Researcher: The surface this binder covers is a mostly helical patch, mixing hydrophobic and acidic side chains, on the ion transport peptide-like protein of Araneidae spiders.

The target sequence is: MNPSPLAYFLVMFLAVVSASVDREAKRSFSDLGCMGVYDKAKFARLDRMCEECYQLFRESDVHTSCRSNCFKNEYFTGCVDALLLRKDQQRLDYMVEQLYGRRR

The starting minibinder, 63 residues long, is: MSEKERLERIKAFARWFIKNLGKNLDSETKIRYYLRFAEYFEENPDDPEAKELLEKLKELVKS

Here is the predicted structure of the unmutated complex.
Amino acid sequence: MNPSPLAYFLVMFLAVVSASVDREAKRSFSDLGCMGVYDKAKFARLDRMCEECYQLFRESDVHTSCRSNCFKNEYFTGCVDALLLRKDQQRLDYMVEQLYGRRR
Amino acid sequence: MSEKERLERIKAFARWFIKNLGKNLDSETKIRYYLRFAEYFEENPDDPEAKELLEKLKELVKS
Repeated sequence: MNPSPLAYFLVMFLAVVSASVDREAKRSFSDLGCMGVYDKAKFARLDRMCEECYQLFRESDVHTSCRSNCFKNEYFTGCVDALLLRKDQQRLDYMVEQLYGRRR
Repeated sequence: MSEKERLERIKAFARWFIKNLGKNLDSETKIRYYLRFAEYFEENPDDPEAKELLEKLKELVKS
């Protein structure tokens, strides 16, 4: 039994949409200055922390500054402190270094 | 998140700002952050650390 034309188009459409989403996520990764290994879960975790920090301190550039230089900045460190995640600081810094890809 | 919890977290951010972040910002940005911190700290006038932090932020803006 051959797949219906509709099923074929749906599969191809989903493949195109998935590829477009992946390209945009990798573009955001690169635009932030991340030069290491793209890891969607790690990137999303760090981005969520910057969002939570912005929800805490509603200044317009907190989210943007927190994400800058691939999260390798003093805003991100301050956000970790403010979110009471200091015990996780070493683990988070390791994630940042993996995404960043370049030593200071 | 409770209001007390929020205040403690904003105080933590203010401490980091004074020590590290604020030193590298231009005057207009420092003033903008100061005013935002002041909004939170003035809602909590009974917290002595909030008063102290606000004074330190004022000094930072003047420098």

How do they meet?

Modeller: Binder helix 1 lies across target L56, F57, G78 and A82, while helix 2 meets the target's F57 to E59 loop and nearby D61. All structures here are predicted, and every outcome is computed from them rather than measured. Each step edits the best design so far, the template.

Researcher: What does A12V do in helix 1?

Modeller: It is a predicted gain and enters the template. Alanine only grazes target D81 and A82, whereas valine rests against both, probably filling a small gap.

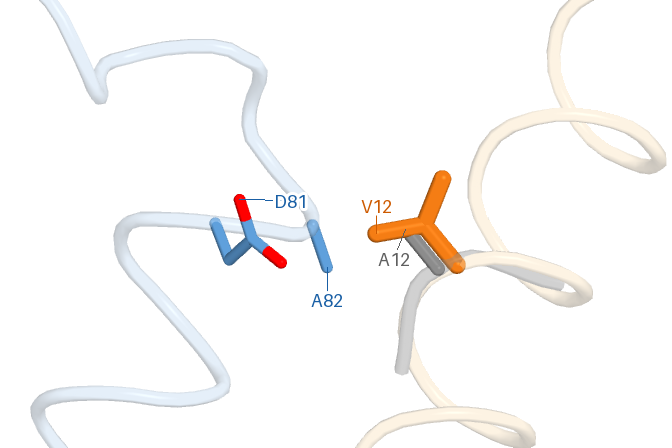
A12V beside target D81 and A82, with the old side chain gray, the new one orange and target residues blue. Throughout, dashed lines are the polar contacts of just the one model drawn; only those that persist from model to model count as bonds in the text.

Researcher: And L25V, in the loop after that helix?

Modeller: It is superior by the score and is kept. Leucine brushes target Y75, and valine makes no lasting contact. Meanwhile binder W16 trades packing on target T77 for E74 and Y75, and binder L21 leaves E74. The benefit may therefore come indirectly, through the seating of W16.

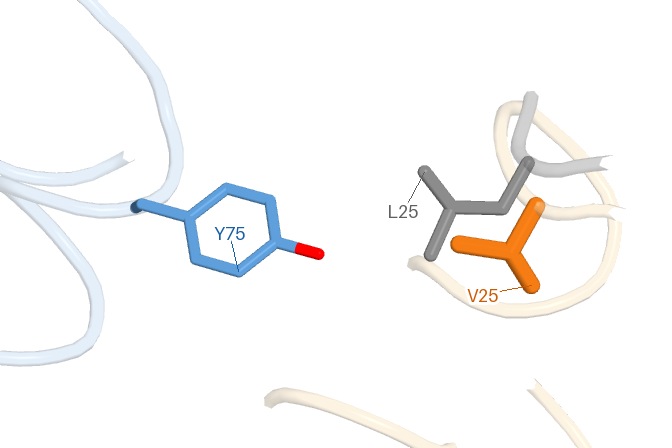
L25V with target Y75.

Researcher: What about R9Y and F13E together, in helix 1?

Modeller: The pair is predicted to be strongly deleterious and is dropped. In the template, R9 lies against target L56, A82 and L84, and F13 covers F57, G78 and A82. The variant cannot be placed reliably. Burying a carboxylate in that nonpolar patch is plausibly costly, but the two edits cannot be separated here.

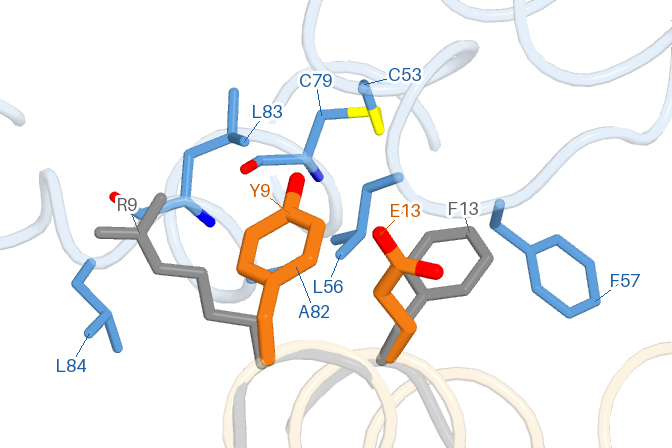
R9Y and F13E laid onto the template's pose, with target C53, L56, F57, C79, A82, L83 and L84.

Researcher: How does V12A fare?

Modeller: It underperforms in silico, so valine stays. Alanine gives up the packing on target D81 and only skims A82, which agrees with the first step.

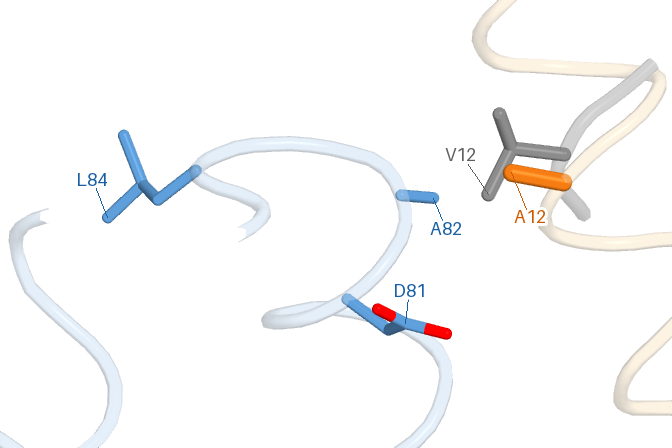
V12A with target D81, A82 and L84.

Researcher: What happens with I10P in helix 1?

Modeller: It is a large predicted loss, and I10 remains. Isoleucine sits against target L56, while the proline variant has no dependable pose. Proline lacks the amide hydrogen needed for helical hydrogen bonding, so it may distort the helix as well as removing that contact.

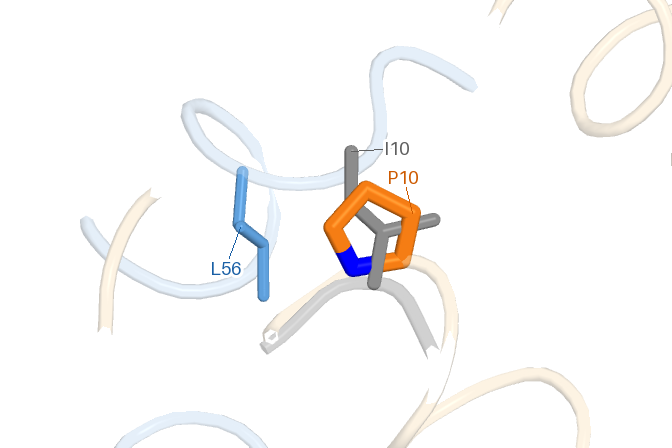
I10P laid onto the template's pose, with target L56.

Researcher: And L21V, near the end of helix 1?

Modeller: This outperforms the template by a wide margin in silico and is carried forward. L21 has no persistent target contact by now, but valine settles on target Y75. Its shorter, branched shape apparently fits against the ring better.

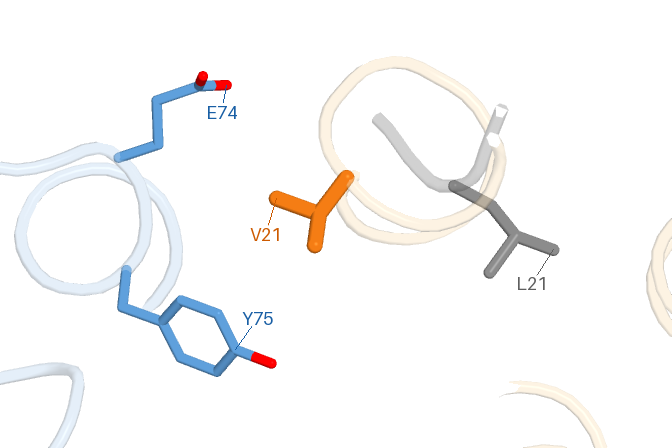
L21V with target E74 and Y75.

Researcher: What does F37W do in helix 2?

Modeller: It is predicted to destabilize the complex severely, so F37 is retained. Phenylalanine packs against target F57, and with tryptophan the binder's placement becomes uncertain. The larger ring system may not fit there.

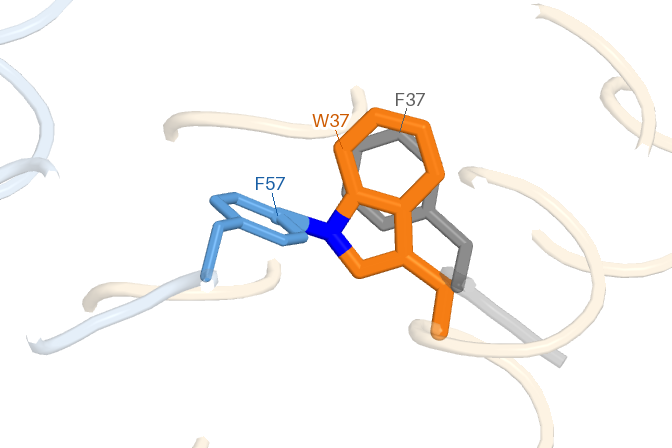
F37W with target F57.

Researcher: How about K23E, also late in helix 1 like V21?

Modeller: It is predicted to be neutral and is not adopted. Neither side chain engages the target steadily, which probably explains why reversing the charge matters little.

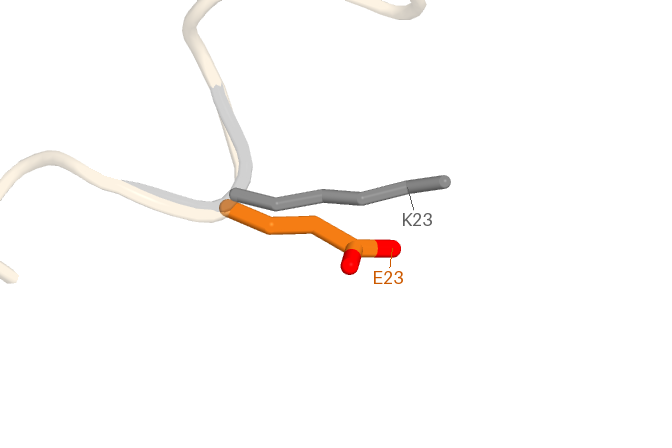
K23E, with no target residue near enough to draw.

Researcher: And N44H, in the loop after helix 2?

Modeller: The two designs are about level by the score, and N44 stays. Neither asparagine nor histidine holds a contact with the target.

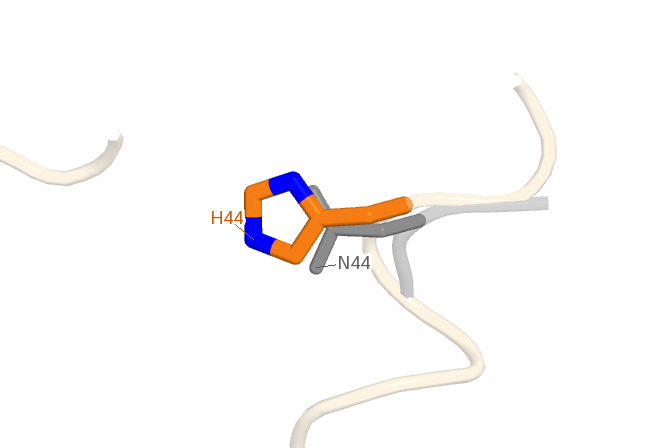
N44H, with no target residue within drawing range.

Researcher: What comes of V12L?

Modeller: It is far inferior by the score and is discarded. Valine packs against target D81 and A82, whereas leucine only grazes those two and L84. Since alanine also trails valine, this site seems to favor a particular size and branching.

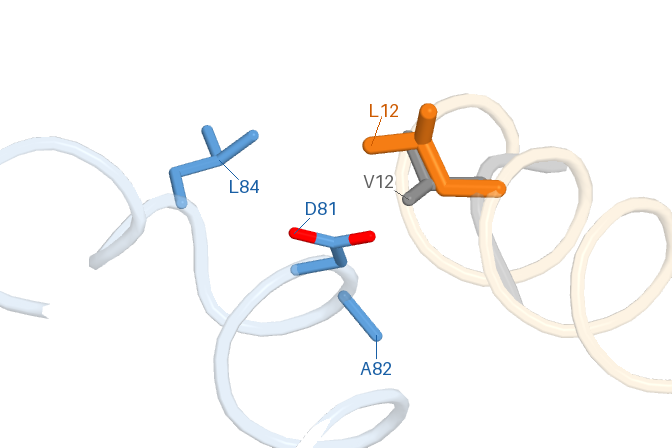
V12L with target D81, A82 and L84.

Researcher: How does the step combining S27A and Y40V in helix 2 turn out?

Modeller: It is predicted to be beneficial, and both edits join the template. Position 27 has no steady target contact before or after. Y40 leans on target F57, and valine loses that contact. The contacts do not explain the gain, and neither edit can be credited alone.

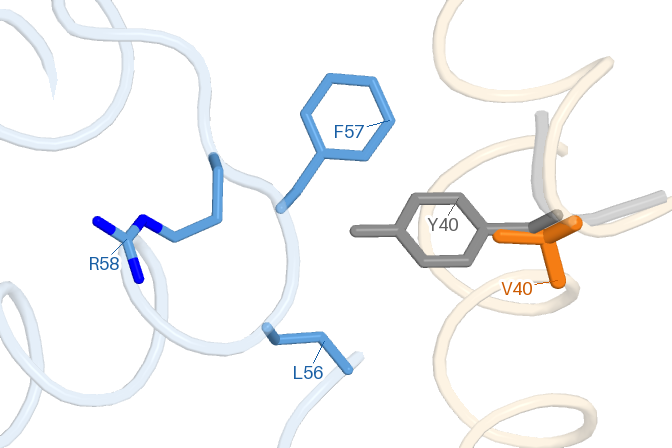
Y40V with target L56, F57 and R58.

Researcher: What does F37W do on this template?

Modeller: Again it brings a large predicted loss and is left out. The packing of F37 on target F57 gives way to an unreliable pose. If crowding is the cause, shrinking nearby binder residue 40 does not relieve it.

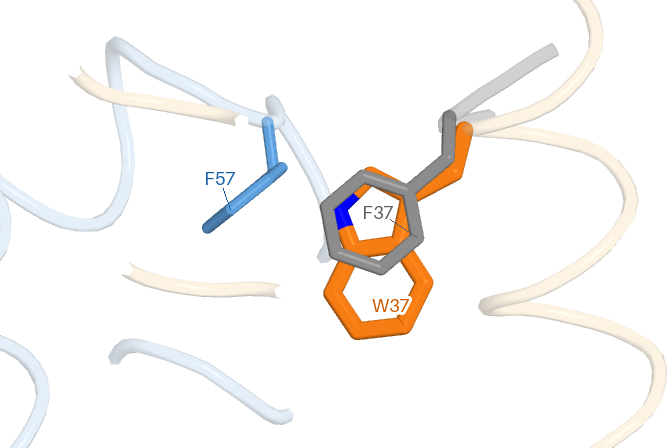
F37W beside target F57.

Researcher: And I10M?

Modeller: It makes no appreciable difference in silico, so I10 is kept. Methionine preserves the contact with target L56 and also reaches F57, without evident benefit. Taken with proline, this suggests that the position accepts hydrophobic side chains compatible with a helix.

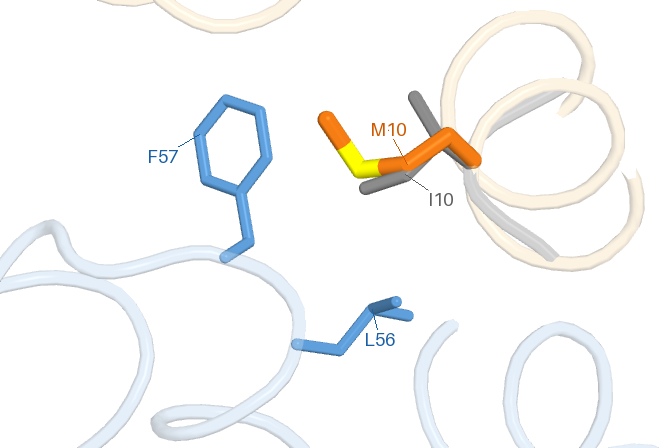
I10M with target L56 and F57.

Researcher: What about V21L together with P48E in helix 3?

Modeller: That variant greatly underperforms in silico, and the template stands. V21 now packs on target E74 and Y75, while leucine keeps only Y75. Binder W16 also loses its hydrogen bond to the E74 backbone, and binder R9 and R36 lose packing on target A82 and R58, respectively. Position 48 has no lasting target contact in either form. The earlier L21V step makes V21L the likelier cause, though P48E may contribute.

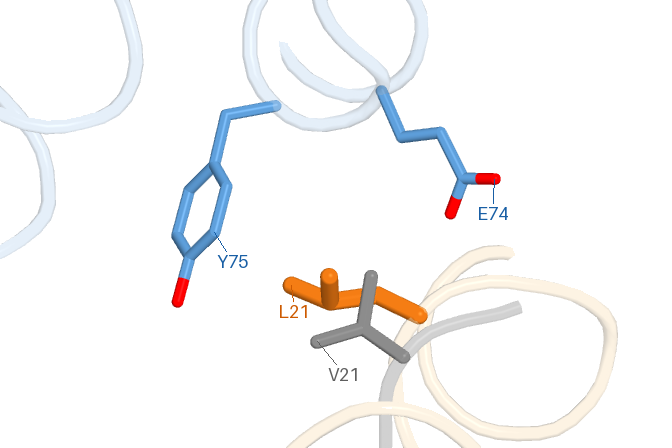
V21L with target E74 and Y75.

Researcher: How does Y33L in helix 2 compare?

Modeller: It is predicted to be highly deleterious and is rejected. Y33 lies against target F57, E59, D61 and Y75, and hydrogen bonds to D61 and Y75. With leucine, no trustworthy pose emerges. Leucine offers neither a flat ring nor a hydroxyl, and this partly polar site probably uses both.

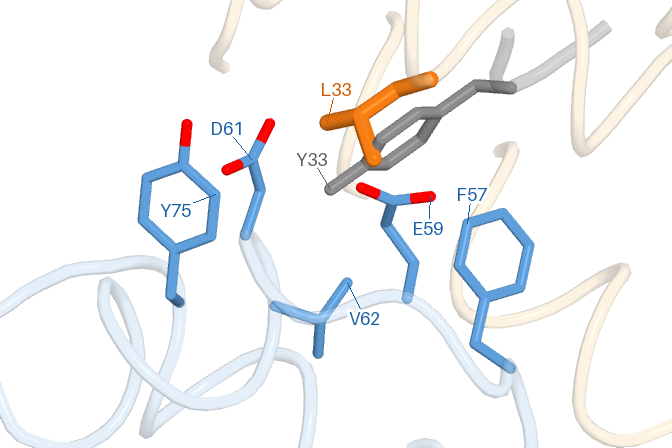
Y33L with target F57, E59, D61, V62 and Y75.

Researcher: And F13Y?

Modeller: By the score it is much inferior, so F13 stays. Both rings pack on target F57, V62, G78 and A82, but in the variant binder Y33 loses its hydrogen bonds to target D61 and Y75. The added hydroxyl may be hard to bury and may disturb that neighboring network. A dislike of polar groups here would also fit the step containing F13E.

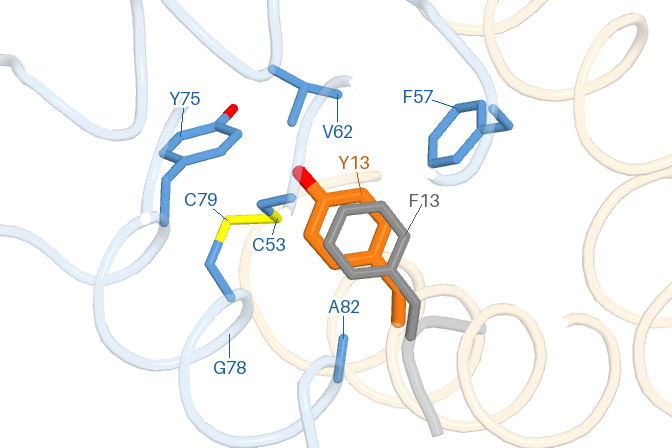
F13Y with target C53, F57, V62, Y75, G78, C79 and A82.

Researcher: What does E55R do in helix 3?

Modeller: The predicted effect is neutral, and the template is unchanged. Neither glutamate nor arginine makes steady contact with the target from there.

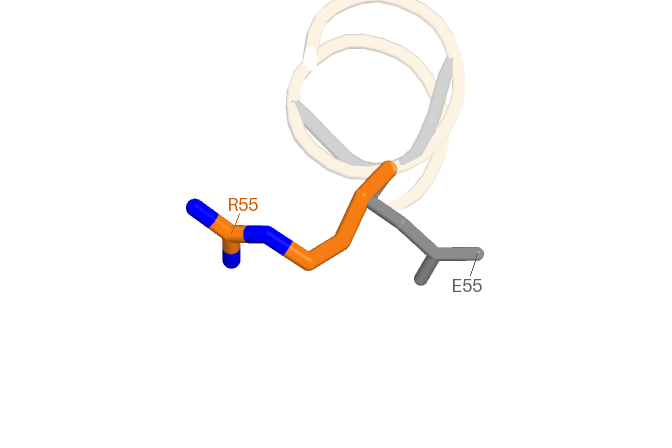
E55R, with no target residue close enough to show.

Researcher: Which design comes out best overall?

Modeller: The one carrying A12V, L21V, L25V, S27A and Y40V. It is far superior to the start by the score, and its interface is predicted with confidence.

Its sequence is: MSEKERLERIKVFARWFIKNVGKNVDAETKIRYYLRFAEVFEENPDDPEAKELLEKLKELVKS

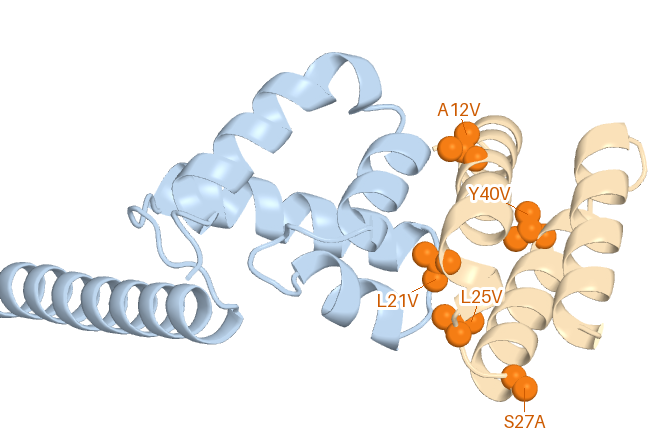
The whole final complex, with the target pale blue, the binder pale orange and side chains that differ from the start as orange spheres.

Researcher: What does this target want from a binder?

Modeller: Along helix 1, the predictions favor a closely fitted hydrophobic face. That means phenylalanine at 13 over target F57, V62, G78 and A82, valine at 12 against D81 and A82, and valine at 21 against E74 and Y75. Isoleucine or methionine at 10 covers target L56. In the following loop, valine is preferred to leucine at 25, perhaps indirectly.

On helix 2, they favor tyrosine at 33, hydrogen bonded to target D61 and Y75, and phenylalanine at 37 against F57. Binder R32 forms salt bridges with target E59 and D61, and binder R36 with E59, while R9 and W16 extend the packing of helix 1. None of those four is edited alone, so their value is inferred from contacts.

The predictions argue against proline at 10, polar groups at 13, alanine or leucine at 12, leucine at 21 or 33, and tryptophan at 37. The edits at 23, 44 and 55, away from the interface, change little.